Scientist: The target is the psi subunit of DNA polymerase III from Shewanella. Its site is a patch of helices and loops, with leucines flanked by acidic residues, and the binder is a nanobody.

Target: MNSYLHAMGITEWQPKSAQITEGLWLLSDNSAEVSLEHPLVQEVLKLLDVDSRDCQIASSDTAAKIASANVLWDMRAQAQTGRLRSQPLPMLCQSAQGKRDLWQQIWQLQVQQQQ

Starting nanobody: EVQLVESGGGLVQAGGSLGLSCSASGLTFSRYSYGWYRQAPGKQREFVARIYRYGITLYADTVKGRFTISRDNAKNTVYLQMNSLKPEDTAVYYCSSKRIGEEDYWGQGTLVTVSS

In silico complex, binder last:
């Protein structure tokens, strides 16, 4: 029971721009650094067997509106959401350890689904 | 021959729950993603939920928080658990299998009717 919320009398939600709750999203601090055609992005989507047509890229204000459940891969330097997380794509491309960490996340998803 | 067979449809009161199943045969089940779609009379078919091969899920806004898609690779079955049902959820629900580079396969549908 959440009588605490009722007692506060605040429950003010404001009808603002709706949260984005459709699609799968790749987040970046700079969307110019990421494209769905980027070889590393293509490899990750292939390993996850995810259709690139379900994916979109977001940054800045748009990224802030995307529901956590819809974030497939967060490549922002500070944000820690999404099913996959890594450093920004340009740095990731030059980091063997960064790629290894990303592959471990993918592998964990693959292992959990195999029976 | 690939077959997708939906079951579990029926009549349910608003606010109630209903579980749908989709049994797949004639394909290597674990290599596909699966989706649920629905079509109400006089409307176009709309996306409801998808589960990707490795368990990533996606939902339409109109069902998020109420519906849960899941899969059981050992039973070659995809599920759609529908909670807090509303009259506007009334539709024929279709299961679809998808794999990159292949045509989609579709079931024949199962009717869900939500009465107020």

Colleague: All structures and binding outcomes here come from computational prediction, not measurement. Numbering runs sequentially along each chain, without an antibody scheme. Initially, the binder's CDR2 loop dominates: its Tyr52, Tyr54, Ile56 and Leu58 cover the surface around target Leu24, Leu48 and Val50.

Scientist: Would glutamine in place of Gly55, with histidine in place of Thr57, leave the nanobody binding any differently?

Colleague: Yes, more weakly, by prediction. In CDR2, Gly55 only grazes target Gln113, and Thr57 target Leu24 and Arg83. The mutant has no reliable placement, which such light contacts don't explain. The start remains the parent sequence, our best so far.

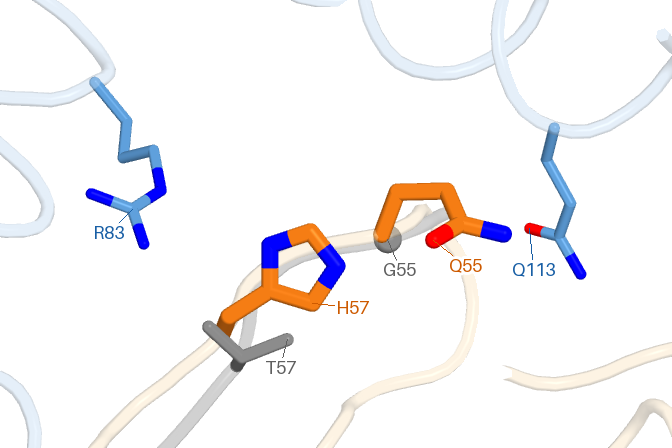
Glutamine at 55 and histidine at 57 near target Arg83 and Gln113, with old side chains gray, new ones orange and target residues blue. Each close-up shows one of several predicted models, with close polar atoms joined by dashes; the discussion ignores those that don't recur across predictions.

Scientist: How does asparagine in place of Tyr54 affect the bound state?

Colleague: The modelled bound state is greatly destabilised. This CDR2 ring rests against target Leu48, Gln110 and Gln113. Small, polar asparagine probably cannot cover that surface, and no convincing complex emerges.

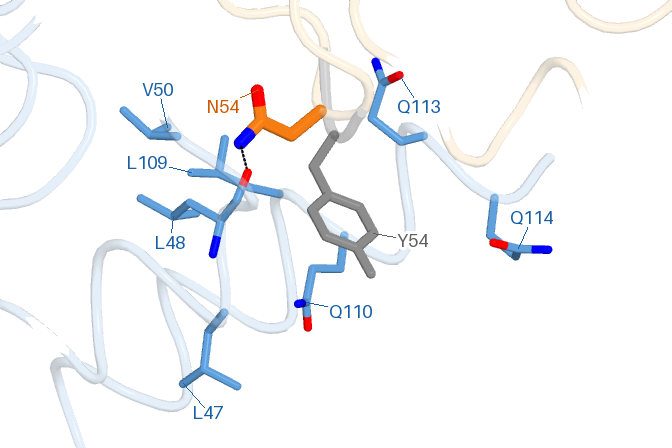
Asparagine at 54, with target Leu48, Gln110 and Gln113.

Scientist: Claim: lysine in place of Tyr59 makes a better binder. Agree or disagree?

Colleague: Disagree; predicted binding is about equal. This CDR2 tyrosine brushes target Thr21, and lysine merely brushes Thr21 and Glu22, forming no salt bridge. Tyrosine stays.

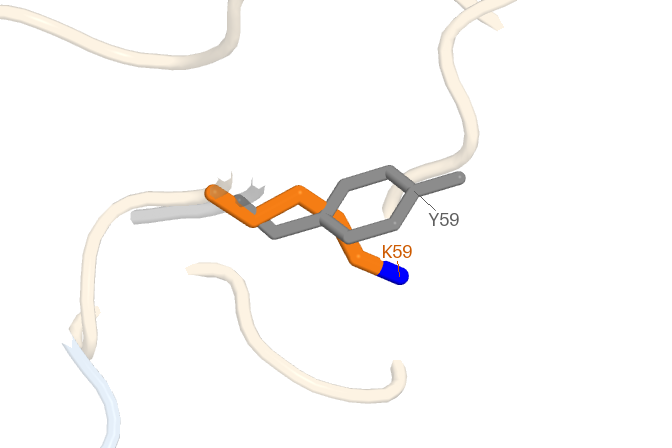
Lysine at 59, with no target residue close enough to draw.

Scientist: Is the mutant with serines in place of Tyr54 and Gly55 worth synthesizing for tighter binding?

Colleague: No, it is expected to bind far worse, and its position is uncertain. Losing the ring against target Leu48 is a plausible cause, though the two changes aren't separated here.

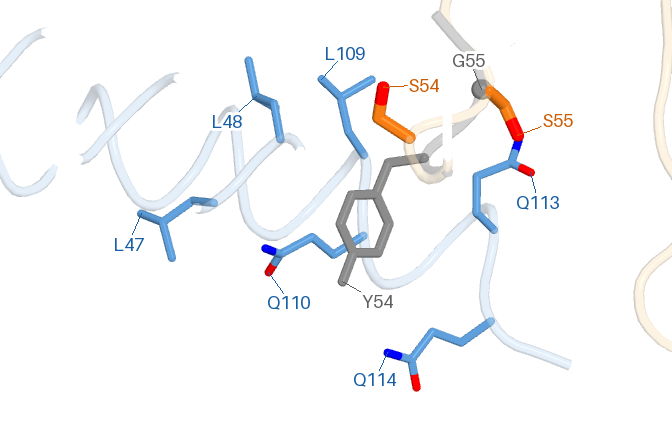
Serines at 54 and 55, overlaid on the parent pose near target Leu48 and Gln113.

Scientist: Would tyrosine in place of Arg31 alter binding?

Colleague: No, essentially not in the prediction. Either side chain at this CDR1 position only skims target Asp49, so little seems at stake. Arginine stays.

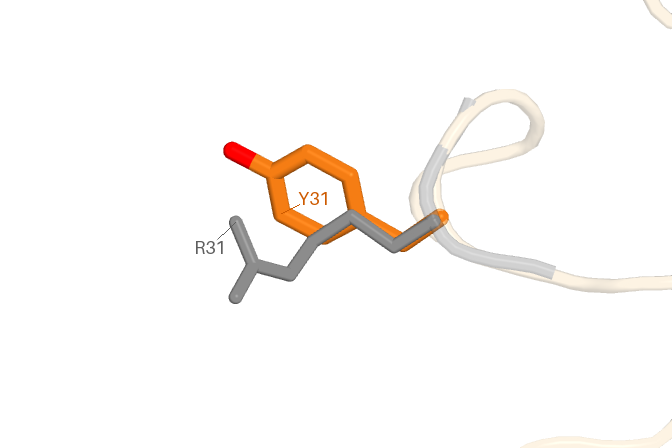
Tyrosine at 31, with no target residue near enough to show.

Scientist: How would you characterise the impact of tyrosine in place of Arg50, with arginine in place of Tyr52?

Colleague: The computed bound state is severely destabilised, with no dependable pose. In the parent's CDR2, Arg50 forms a salt bridge with target Asp54, while Tyr52 hydrogen-bonds to it and lies against target Leu24 and Val50. The swap may put charge against nonpolar groups.

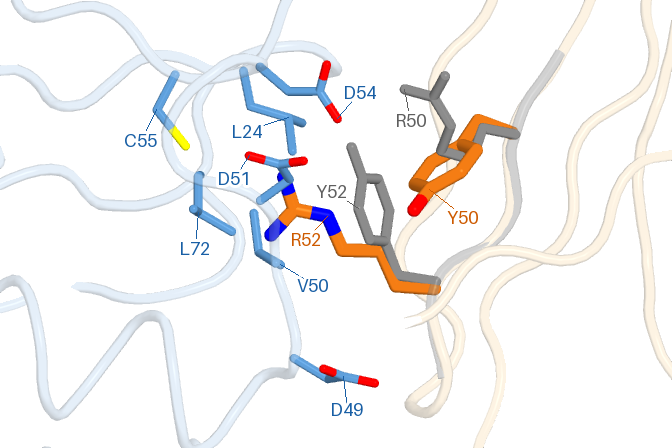
Tyrosine at 50 and arginine at 52, overlaid on the parent pose near target Leu24, Val50 and Asp54.

Scientist: Claim: methionine in place of Tyr54, with valine in place of Ile100, improves binding. Agree?

Colleague: Disagree; it is predicted to be about equal, so neither is kept. The binder shifts, and methionine meets target Arg83 and Leu109, with a backbone hydrogen bond to Arg83. In CDR3, Val100 makes a backbone hydrogen bond to target Asp49, which isoleucine hardly reached. Such gains may offset losses, including binder Leu58's contact with target Leu24.

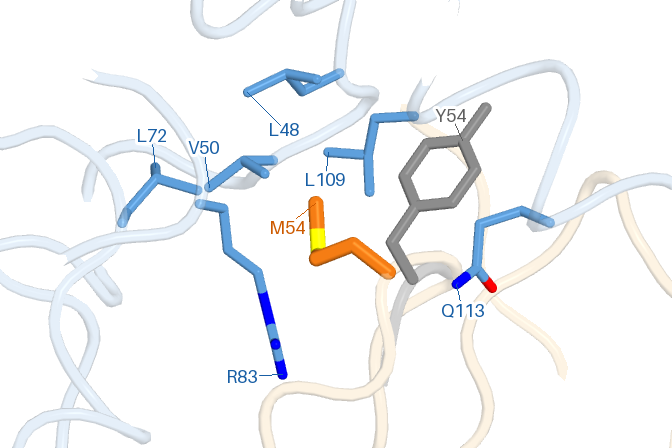
Methionine at 54 near target Arg83 and Leu109, with the parent overlaid on the new pose.

Scientist: Is asparagine in place of Gly55, with isoleucine in place of Leu58, worth making?

Colleague: Probably not; modelled binding looks unchanged, and the parent sequence stands. Asn55 gains a hydrogen bond to target Gln113, and Ile58 adds target Asn70 to leucine's contacts with Gly23 and Leu24. But binder Asp61 loses its hydrogen bond to target Thr21, and the salt bridge to target Asp54 simply passes from binder Arg50 to Lys98.

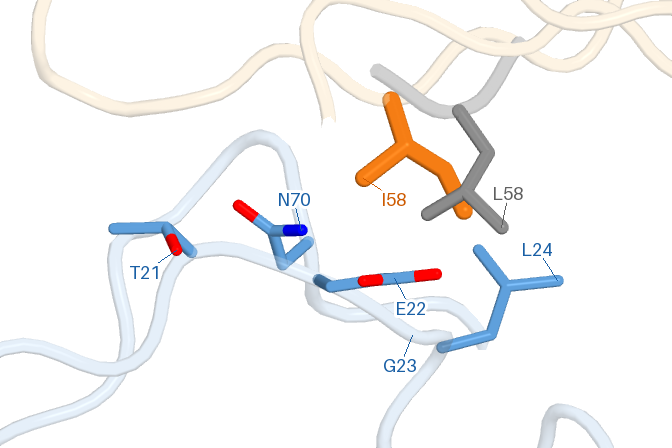
Isoleucine at 58, with target Gly23, Leu24 and Asn70.

Scientist: Would alanine in place of Arg50, with glutamate in place of the binder's Arg53, make a difference?

Colleague: Yes, predicted binding is weaker, with no clear docking. Alanine cannot keep the salt bridge to target Asp54, and glutamate brings negative charge where arginine lay against target Asp49. Either could be responsible.

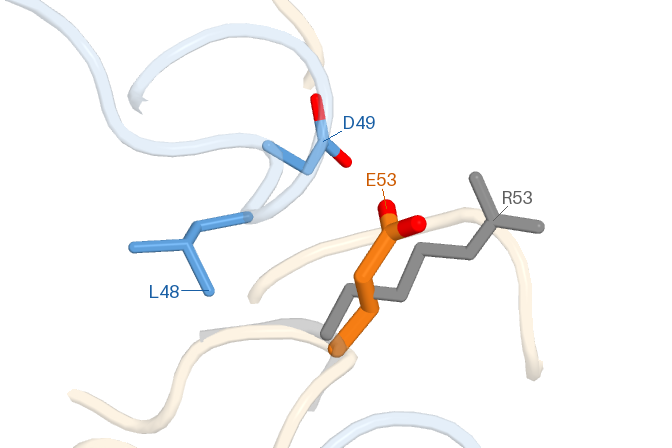
Glutamate at 53, overlaid on the parent pose near target Leu48 and Asp49.

Scientist: What does arginine in place of Ile100 do to the bound state?

Colleague: It stabilises it in the model, and this mutant becomes the parent sequence. Isoleucine scarcely reached the target's Asp49 to Asp51 loop. Arginine lies along target Lys46, Val50 and Asp51, hydrogen-bonding to Gln42 and the Val50 backbone, so its length and polar tip probably both help. The pose shifts, bringing framework Tyr37 and Phe47 onto target Glu22, while binder Arg50 loses its salt bridge.

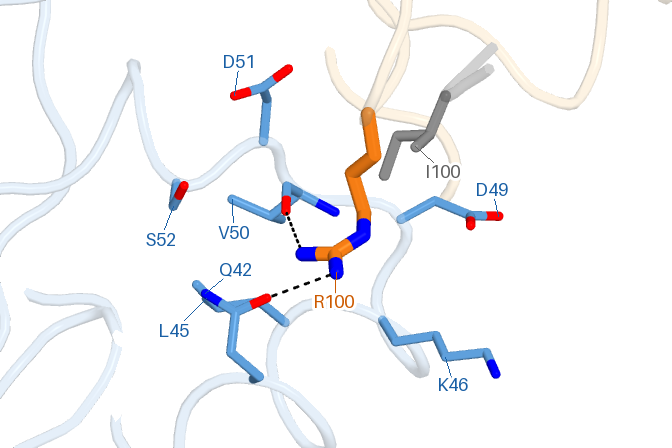
Arginine at 100, with target Gln42, Lys46, Val50 and Asp51.

Scientist: Claim: arginine in place of Tyr52 beats this parent sequence. Agree or disagree?

Colleague: Disagree; computed binding is far worse, with no trustworthy pose. Tyrosine sits on target Leu24, Val50 and Asp54. Despite that nearby acid, the spot apparently suits a ring better than a charge.

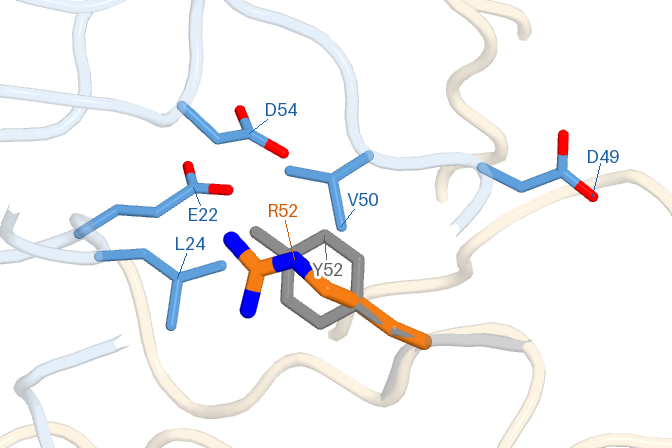
Arginine at 52, overlaid on the parent pose near target Leu24, Val50 and Asp54.

Scientist: Is aspartate in place of Tyr54 worth synthesizing?

Colleague: No, it is predicted to bind much worse and cannot be placed reliably. The ring's contacts with target Leu48, Gln110 and Gln113 would give way to a short, charged group, probably costly to bury.

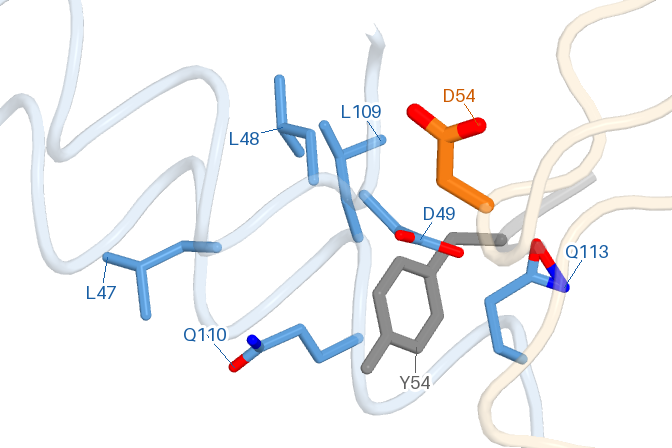
Aspartate at 54, with target Leu48, Asp49 and Gln113.

Scientist: Would alanine in place of Leu58 leave the nanobody binding any differently?

Colleague: Yes, more strongly in the prediction, so the change is carried forward. Alanine keeps leucine's contacts with target Gly23 and Leu24 but gives up Asn70. The binder shifts: its Ile56 settles against target Leu48 and Leu72, and its Tyr59 backbone hydrogen-bonds to target Asn70. Less bulk may let CDR2 seat better.

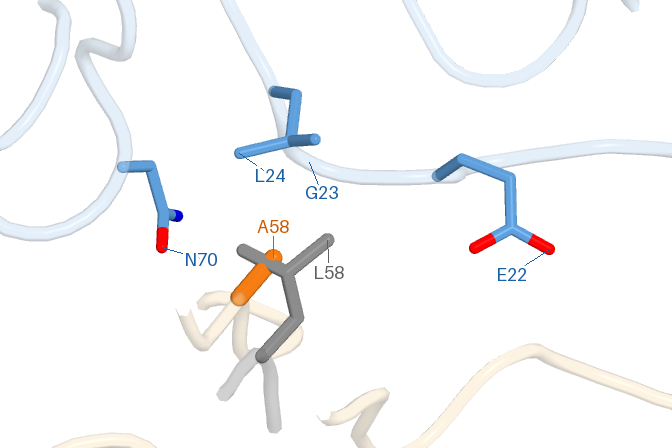
Alanine at 58, with target Gly23, Leu24 and Asn70.

Scientist: How does the bound state respond to isoleucine in place of Tyr52, with aspartate in place of Ile56?

Colleague: It is predicted to be heavily destabilised, leaving the pose unresolved. The ring and its hydrogen bond to target Asp54 go, and a charge replaces the hydrocarbon against target Leu48, Leu72 and Arg83. Both could hurt.

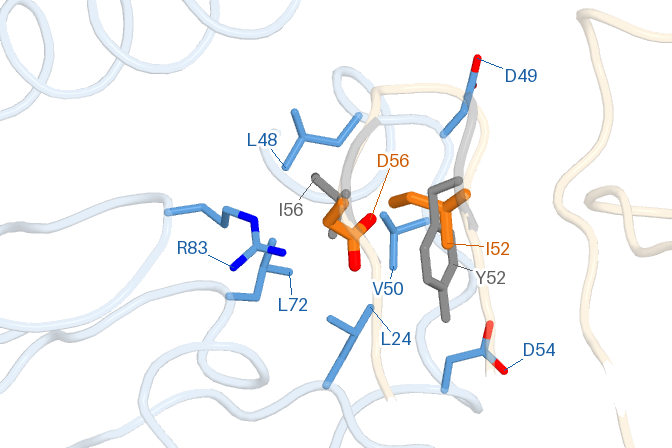
Isoleucine at 52 and aspartate at 56, overlaid on the parent pose near target Leu24, Leu48 and Leu72.

Scientist: Claim: valine in place of Tyr54 gives a better binder. Agree?

Colleague: Disagree; expected binding is far worse, without a credible pose. Valine is hydrophobic, but presumably too short to span target Leu48, Gln110 and Gln113 as tyrosine does.

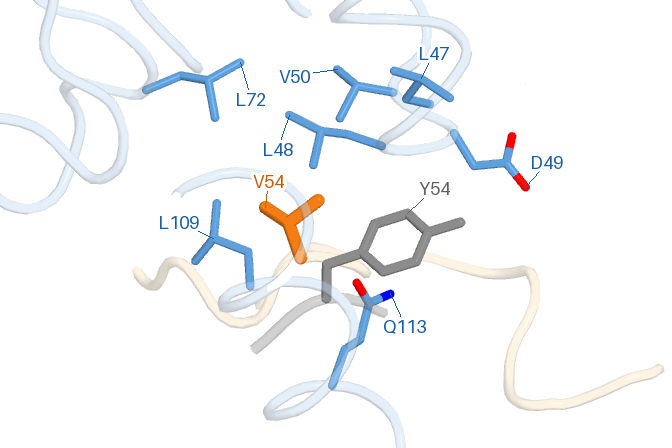
Valine at 54, with target Leu48, Leu109 and Gln113.

Scientist: For tighter binding, should I make tryptophan in place of Tyr54, with valine in place of Ile56?

Colleague: No, modelled binding is far worse, in a different pose. Both positions leave target Leu48: tryptophan goes to target Val50 and Arg83, valine to Leu24. The larger ring may not fit, but valine could contribute too.

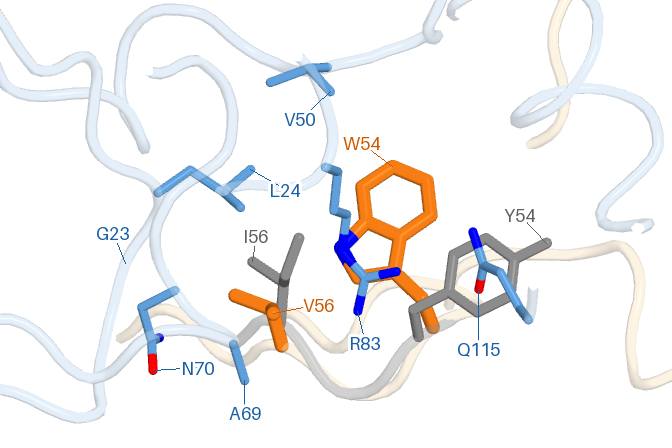
Tryptophan at 54 and valine at 56 near target Leu24, Val50 and Arg83, with the parent overlaid on the new pose.

Scientist: Would phenylalanine in place of Tyr52, with arginine in place of Lys98, alter binding?

Colleague: Yes, predicted binding is stronger, and both join the parent sequence. Phenylalanine loses the hydrogen bond to target Asp54 but still covers it, Leu24 and Val50. In CDR3, Arg98 keeps lysine's salt bridge to target Asp54 and adds contact with target Arg53, despite their like charges. Binder Arg31 and Arg50 gain salt bridges to target Asp49 and Asp54 respectively, and binder Tyr54 reaches target Leu109. Neither change can be credited alone.

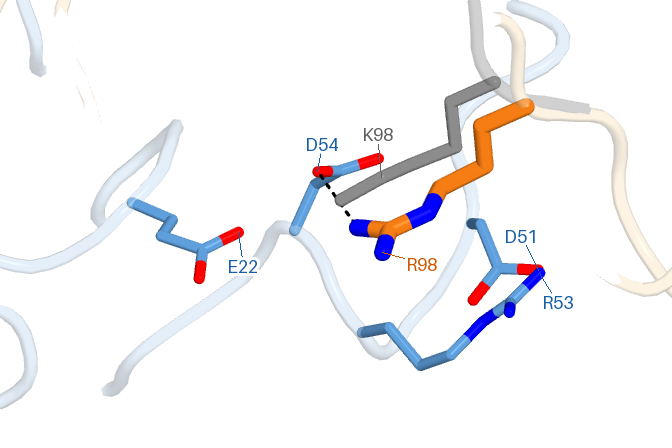
Arginine at 98, with target Asp51, Arg53 and Asp54.

Scientist: How would you characterise methionine in place of Phe52, with aspartate in place of Arg99?

Colleague: The computed bound state is greatly destabilised. Methionine retains target Leu24 and Asp54 but loses Val50, and binder Arg31 loses its salt bridge. Position 99 in CDR3 hardly touches target Asp51 and Arg53 either way, though reversing its charge near acidic residues might also matter.

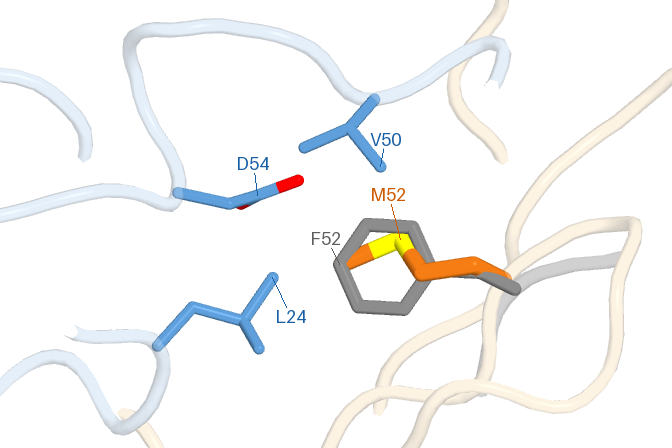
Methionine at 52 near target Leu24, Val50 and Asp54, with the parent overlaid on the new pose.

Scientist: Claim: proline in place of Tyr54 binds better. Agree or disagree?

Colleague: Disagree; it is predicted to bind far worse. Proline meets target Val50 and Leu72, with backbone hydrogen bonds to Arg83 and Gln113, but these apparently cannot replace tyrosine's packing around Leu48 and Leu109. Binder Phe52 also loses target Val50, and binder Ile56 loses target Leu48.

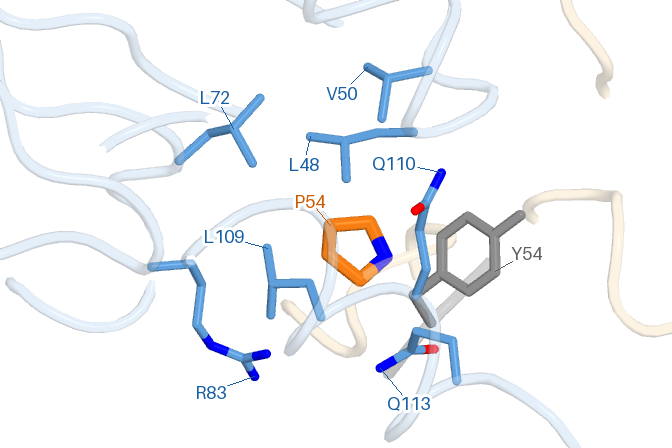
Proline at 54, with target Leu48, Val50, Leu72 and Arg83.

Scientist: Which design is best overall?

Colleague: The one carrying Phe52, Ala58, Arg98 and Arg100. It is predicted to bind far better than the start, with a confidently modelled interface.

Final nanobody: EVQLVESGGGLVQAGGSLGLSCSASGLTFSRYSYGWYRQAPGKQREFVARIFRYGITAYADTVKGRFTISRDNAKNTVYLQMNSLKPEDTAVYYCSSRRRGEEDYWGQGTLVTVSS

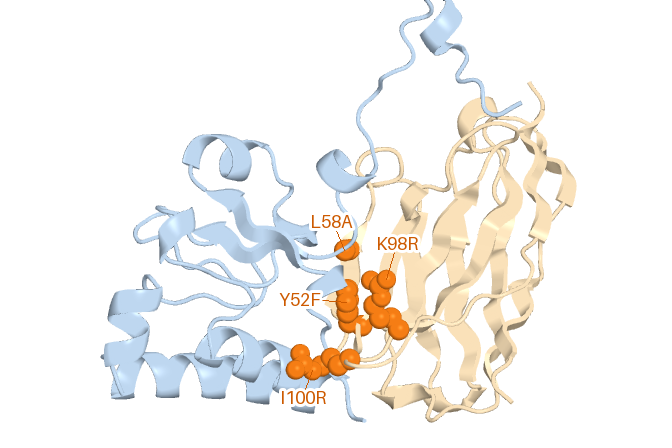
The whole final complex, with the target pale blue, the binder pale orange and side chains that differ from the start as orange spheres.

Scientist: So what does this target want from a binder?

Colleague: The predictions favor a hydrophobic CDR2 core: an aromatic ring at 52 over target Leu24 and Val50, tyrosine at 54 against target Leu48 and Leu109, isoleucine at 56 among the target's leucines, and a small alanine at 58. Around it they favor positive side chains facing target Asp49, Asp51 and Asp54, including arginine at 100, which also reaches target Gln42.

They disfavor charge in the core, and short side chains or proline at 54, where only methionine, alongside another change, holds level. Mutants that exchange binder arginines for acids also fare worse, although each carries a second change.